User: A tryptophan on a strand of a HAD family hydrolase from Halobacteria marks the site where this nanobody is modelled. What are the sequences?

Expert: The target, possibly one domain of the protein: MSIRIDDHDAIVYDLDGTLVRLAVNWKAAAEEATAAFAEAGVDADADLWSLLETAPEHGLADELESILAAHERRGAKRSIRLPLADRLPHRDRPVGVCSLNAESACRLALDRHDLSAHVGVVVGRDSVATHKPDPTPLLATVDRLGADPERTLFVGDSERDALTAERAGVAFAWADAVADSVPAER

The starting nanobody: QVQLVESGGGSVQPGESLRLSCQASGRTFGDLSMAWYRQAPGKQRELVARISSVRIISYGDSAWGRFTISRDNTRNTVYLQMTSLNVEDTAVYYCNGRTGMGFPPALDKDYWGRGTQVTVSS

Computed backbone of the complex, before any changes:
Amino acid sequence: MSIRIDDHDAIVYDLDGTLVRLAVNWKAAAEEATAAFAEAGVDADADLWSLLETAPEHGLADELESILAAHERRGAKRSIRLPLADRLPHRDRPVGVCSLNAESACRLALDRHDLSAHVGVVVGRDSVATHKPDPTPLLATVDRLGADPERTLFVGDSERDALTAERAGVAFAWADAVADSVPAER
Amino acid sequence: QVQLVESGGGSVQPGESLRLSCQASGRTFGDLSMAWYRQAPGKQRELVARISSVRIISYGDSAWGRFTISRDNTRNTVYLQMTSLNVEDTAVYYCNGRTGMGFPPALDKDYWGRGTQVTVSS
């Protein structure tokens, strides 16, 4: 069945790949993160997911977060708007953002594209203790919006987002199903 | 890398049914969200349906409850069952696969098939 925004009391969006496209230099971010691990005496894979998972056990979680957030903020300042951003509800229901990007970068991207007035709650990677596809970030977003998970729609562009919504008991729609146009190429 | 090959297209009369298949080759079909898009002559490509690895489904407006997407992860195949076809359904139908479980999310990739033609005419 087609899911429609109008059938829900609140809407939560993913950010990167859904409302905007961040212009992050991920190669540079991974190189800087790997160098920070090496400085601490840890030889680590340059895969950023692996670094995020292992950083806490080496006492590197705060340093890694600082590195990633700095790169993401620069990417936000150069970000582009995606077509779905033109479809945000016009104040007739609460809107939130739930993203794997740093909260500060999310806020910068929303500001750049004049979306901040439409978005009441922003939950980024560093806003809560766990990350998508764990349901906690999405449930925190819904709770801070004052909404009911069973009456909320999460709109995203990834398998991670779909799984997050399933685990949270929140309805899910793919960004390209709710947009009038073909999604931007990745 | 993932390769996607569509099949099942053809010419049918209005009111008839077709079933499209998309076979994926590569190592990660079970981790992909899968979708069908279509592009009619002179029109933009549009979403028909998308299904997650755990079978969470969204339909585009063009599907109107007439189409059903499904997947068989043991055969690395996604299907589109189309019923009550009309002339406006004439298009090239494309299979799409999208990664989406890694970090950073910006590195997720779309994979596209080459398309299969569906023609509905009397």

That tryptophan is the target's W174. Numbering is sequential along each chain, not by an antibody scheme. All structures and binding effects here are computed, and none is measured.

User: What does F103I do in the nanobody's CDR3?

Expert: It is predicted to diminish binding greatly. F103 nestles among the target's W26, L48, W49, L52 and L100, whereas the isoleucine variant finds no reliable pose. This hydrophobic pocket probably needs the broad aromatic ring. The starting design remains the parent.

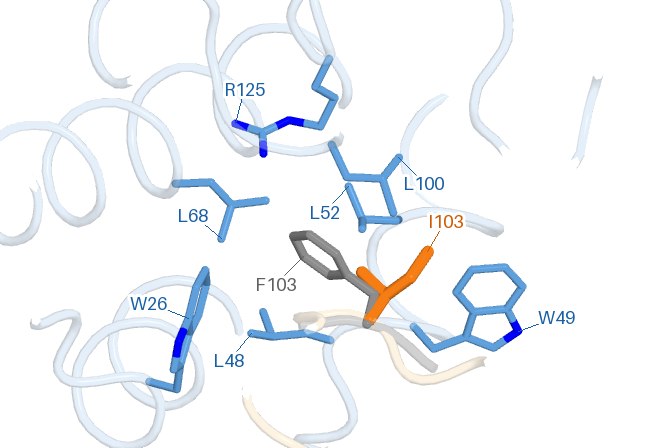
F103I near the target's W26, L48, W49, L52 and L100, with the old side chain gray, the new one orange and target residues blue. Dashes in these pictures mark polar contacts in a single prediction; the description keeps to bonds found in a majority of the models.

User: And S52D/P104F, in CDR2 and CDR3?

Expert: The pair is predicted to be very harmful. S52 originally rests against the target's W174, and P104 against W26 and L48; afterwards the placement is uncertain. Either a charge beside tryptophan or the loss of proline's rigidity could be responsible. Neither is kept.

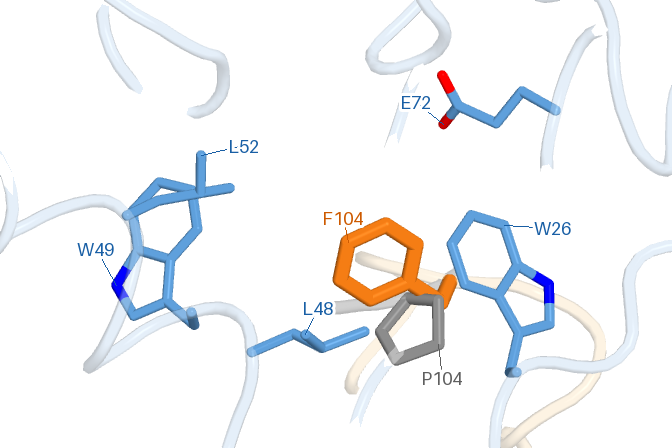
P104F near the target's W26, L48 and W49.

User: What about A106E in CDR3?

Expert: This is predicted to boost binding. Alanine only grazes the target's D16 and W26, while glutamate lies against W26, as the binder's P105 now does. Better coverage of that ring may outweigh the backbone hydrogen bonds lost to target R160. This becomes the parent.

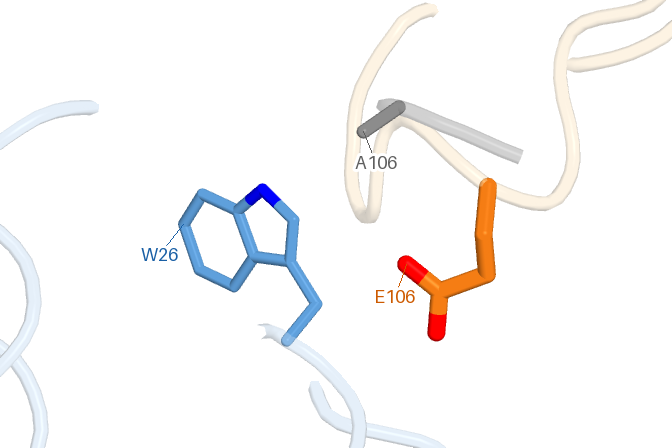
A106E beside the target's W26, with the old binder laid onto the new pose.

User: How does S53T fare in CDR2?

Expert: It is predicted to be helpful and is carried forward. Threonine keeps serine's backbone and side-chain hydrogen bonds to the target's E159 and also packs against it, presumably through the added methyl.

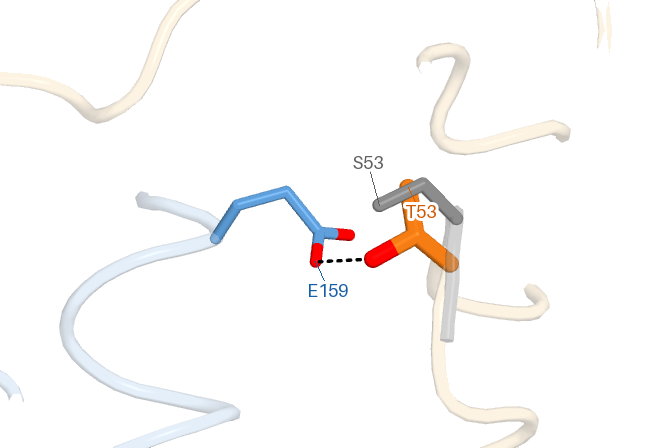
S53T beside the target's E159.

User: What happens with M101F in CDR3?

Expert: Predicted binding falls sharply, so the parent stands. Phenylalanine retains packing on the target's E159 and R160 and reaches L163, but methionine's backbone bonds to S158 and R160 are partly lost, as is the binder R98 bond to target D157. A rigid ring may fit less well than a flexible chain.

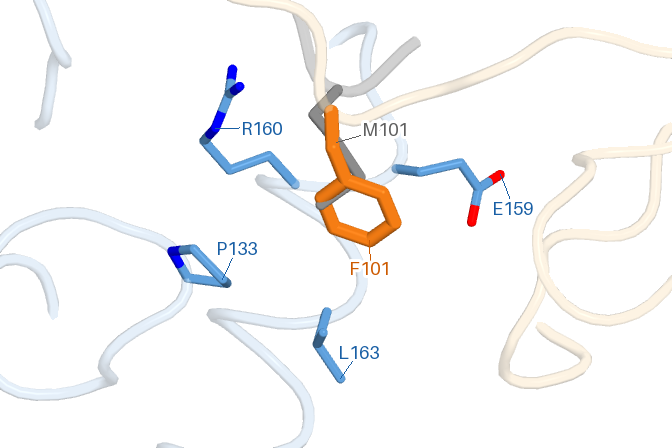
M101F among the target's P133, E159, R160 and L163.

User: And G100F next door?

Expert: It is predicted to be very harmful and is dropped. Glycine just brushes the target's E159. Phenylalanine packs there, but the binder's M101 stops doing so and R98 loses its bond to D157, suggesting that the ring displaces its neighbours.

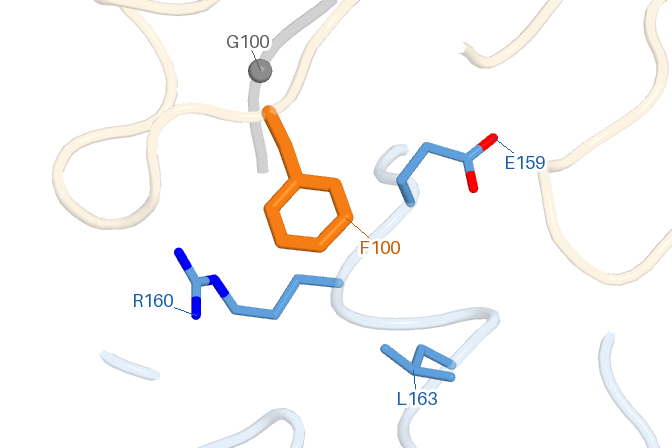
G100F near the target's E159, R160 and L163.

User: What does S33N do in CDR1?

Expert: The substitution is predicted to diminish binding. Serine hardly meets the target's E159 and W174, while asparagine packs on W174. Binder framework contacts with D176, A177 and S181 disappear, though these shifts alone don't settle the cause. The parent keeps serine.

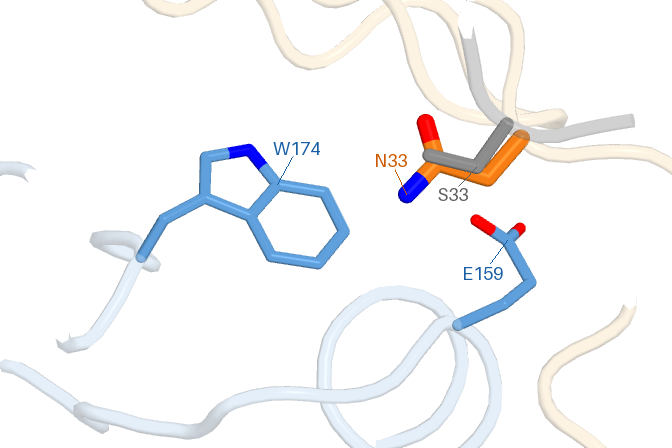
S33N near the target's E159 and W174.

User: How about S52A/T53V in CDR2?

Expert: Together they are predicted to be harmful, and both are discarded. Alanine still rests on the target's W174. Valine keeps threonine's packing and backbone bond to E159 but cannot make the side-chain hydrogen bond. That is a plausible cause, though this round cannot separate the substitutions.

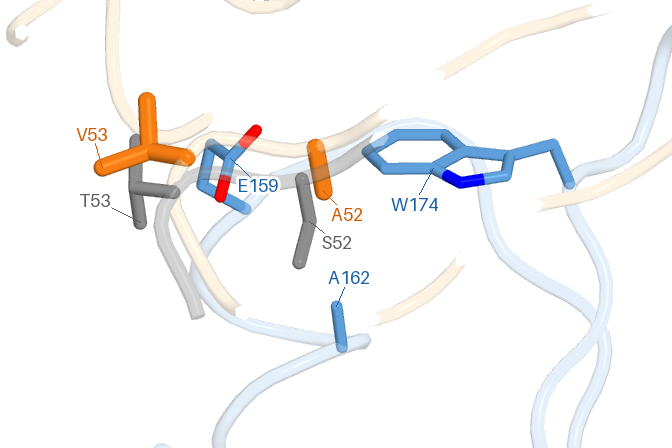
S52A/T53V near the target's E159, A162 and W174.

User: What if S33N comes with V54E in CDR2?

Expert: This pair is predicted to diminish binding greatly, leaving the parent unchanged. Asparagine now packs on the target's E159. Valine's contact with E166 disappears, glutamate only skims E159 and L163, and the binder's T53 loses its backbone bond to E159. Repulsion from this acidic patch may contribute.

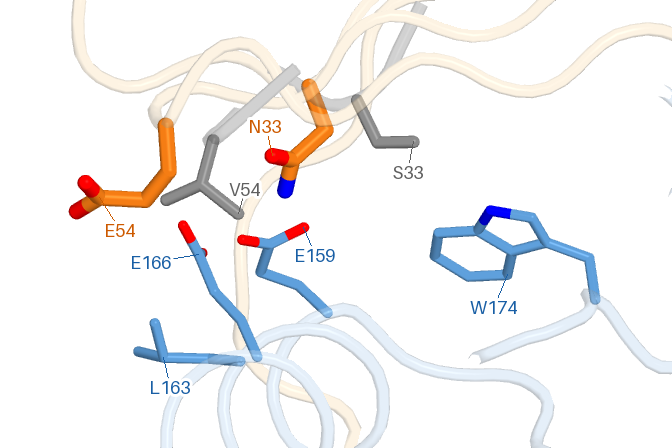
S33N/V54E near the target's E159, L163, E166 and W174.

User: And Y59Q/G102H, in CDR2 and CDR3?

Expert: They are predicted to be very harmful and are not kept. Binder position 59 stays at the fringe of the target's S2 and A177, while 102 trades a faint contact with S158 for one with R160. The binder's W64 leaves S2 and P105 leaves W26, but the contacts hardly explain so large a drop.

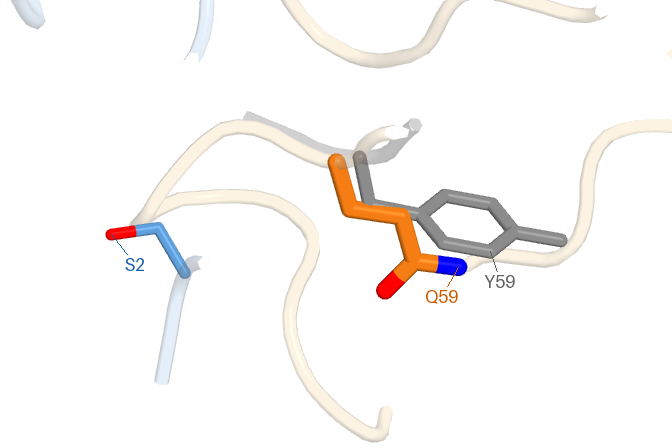
Y59Q near the target's S2.

User: What does L107S do in CDR3?

Expert: It is predicted to diminish binding, so leucine stays. Leucine scarcely reaches the target's D47, and serine makes no lasting contact. Since the binder's R98 and P105 lose their holds on D157 and W26, leucine may support the loop's shape.

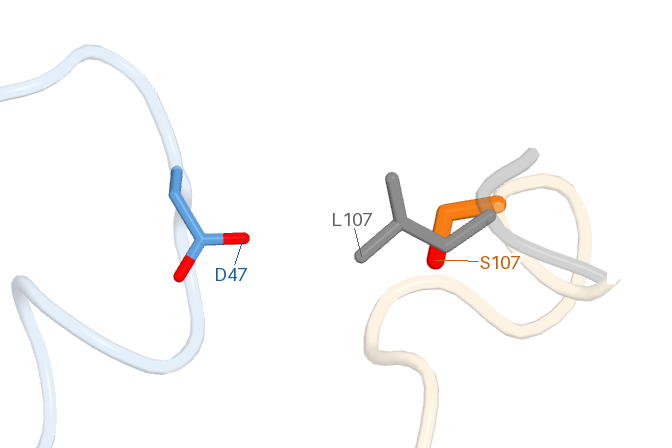
L107S near the target's D47.

User: How does S33T fare in CDR1?

Expert: Threonine is predicted to boost binding and joins the parent. Where serine made only glancing contact, it hydrogen-bonds to the target's E159 and packs on W174. Asparagine brought similar shifts elsewhere without that bond, so the hydroxyl and methyl together probably make the difference.

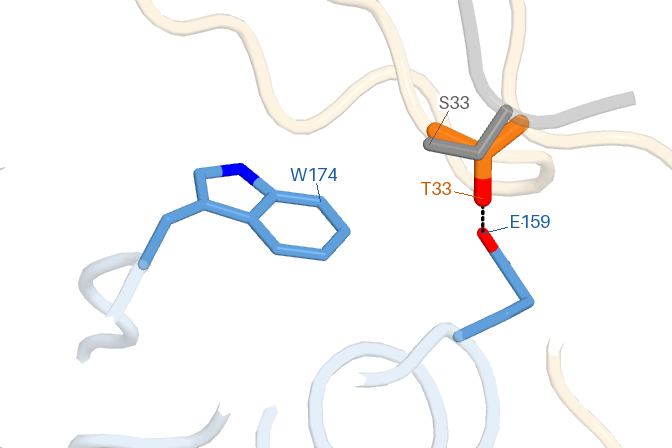
S33T near the target's E159 and W174.

User: What about T53V alone?

Expert: It is predicted to be harmful, and threonine is retained. The packing and backbone bond to the target's E159 survive, but the side-chain bond goes. Because the two residues have similar shapes, this points to the hydroxyl.

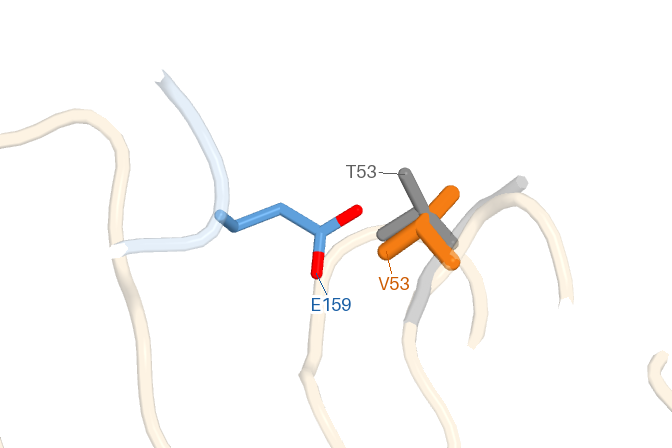
T53V beside the target's E159.

User: And G100S/G102Y in CDR3?

Expert: The pair is predicted to be harmless but no real help, so the parent stands. Serine keeps glycine's backbone bond to the target's R160, packs on S158 and bonds to E159's backbone. Tyrosine's backbone bonds to R160, which glycine only brushed. The binder's M101 loses its own bond to R160 and F103 leaves L48, perhaps cancelling the gains.

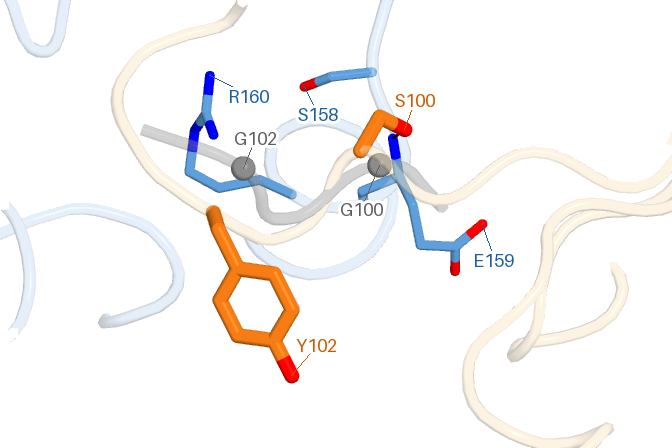
G100S/G102Y near the target's S158, E159 and R160.

User: What does R50I/G102A do, in CDR2 and CDR3?

Expert: It is predicted to be helpful, and both are kept. Isoleucine preserves arginine's packing on the target's W174 while giving up the salt bridge to D176. Alanine, like glycine, is barely in reach of R160. The binder's L47 settles onto D176 and A177, and I56 onto E166. Closer packing may repay the lost bridge, but neither substitution can be credited alone.

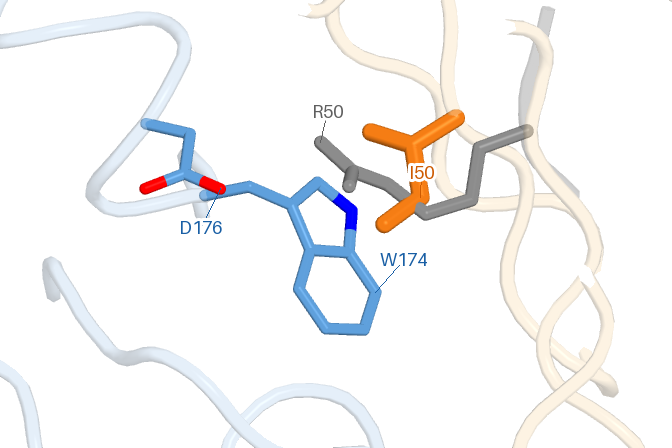
R50I near the target's W174 and D176.

User: Which design is best overall?

Expert: The one carrying S33T/R50I/S53T/G102A/A106E. It has a confidently modelled interface and is predicted to bind far better than the start: QVQLVESGGGSVQPGESLRLSCQASGRTFGDLTMAWYRQAPGKQRELVAIISTVRIISYGDSAWGRFTISRDNTRNTVYLQMTSLNVEDTAVYYCNGRTGMAFPPELDKDYWGRGTQVTVSS

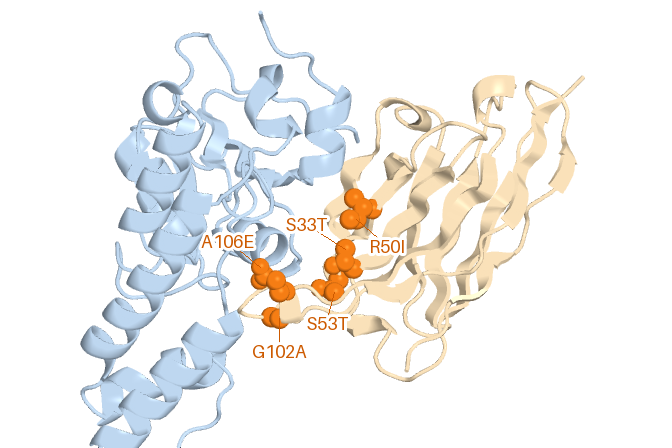
The whole final complex, with the target pale blue, the binder pale orange and side chains that differ from the start as orange spheres.

User: What does this target want from a binder?

Expert: The predictions favor phenylalanine at binder position 103, filling the pocket of target W26, L48, W49, L52 and L100, with P104 and E106 against W26. That glutamate also hydrogen-bonds to W26, although it lies near the like-charged D16.

At the target's E159 they favor threonines at binder positions 33 and 53, which combine hydrogen bonding with packing. The binder's T33, I50, S52 and S58 cover W174, while V54 and I56 lie against E166; a salt bridge from position 50 appears dispensable. Along target E159 and R160, a small residue at binder position 100 and methionine at 101 suit the backbone bonding.

The predictions argue against phenylalanine at 100 or 101, isoleucine at 103, asparagine at 33, valine at 53 and serine at 107. Acids at 52 and 54 are also suspect, though each appears only alongside another substitution.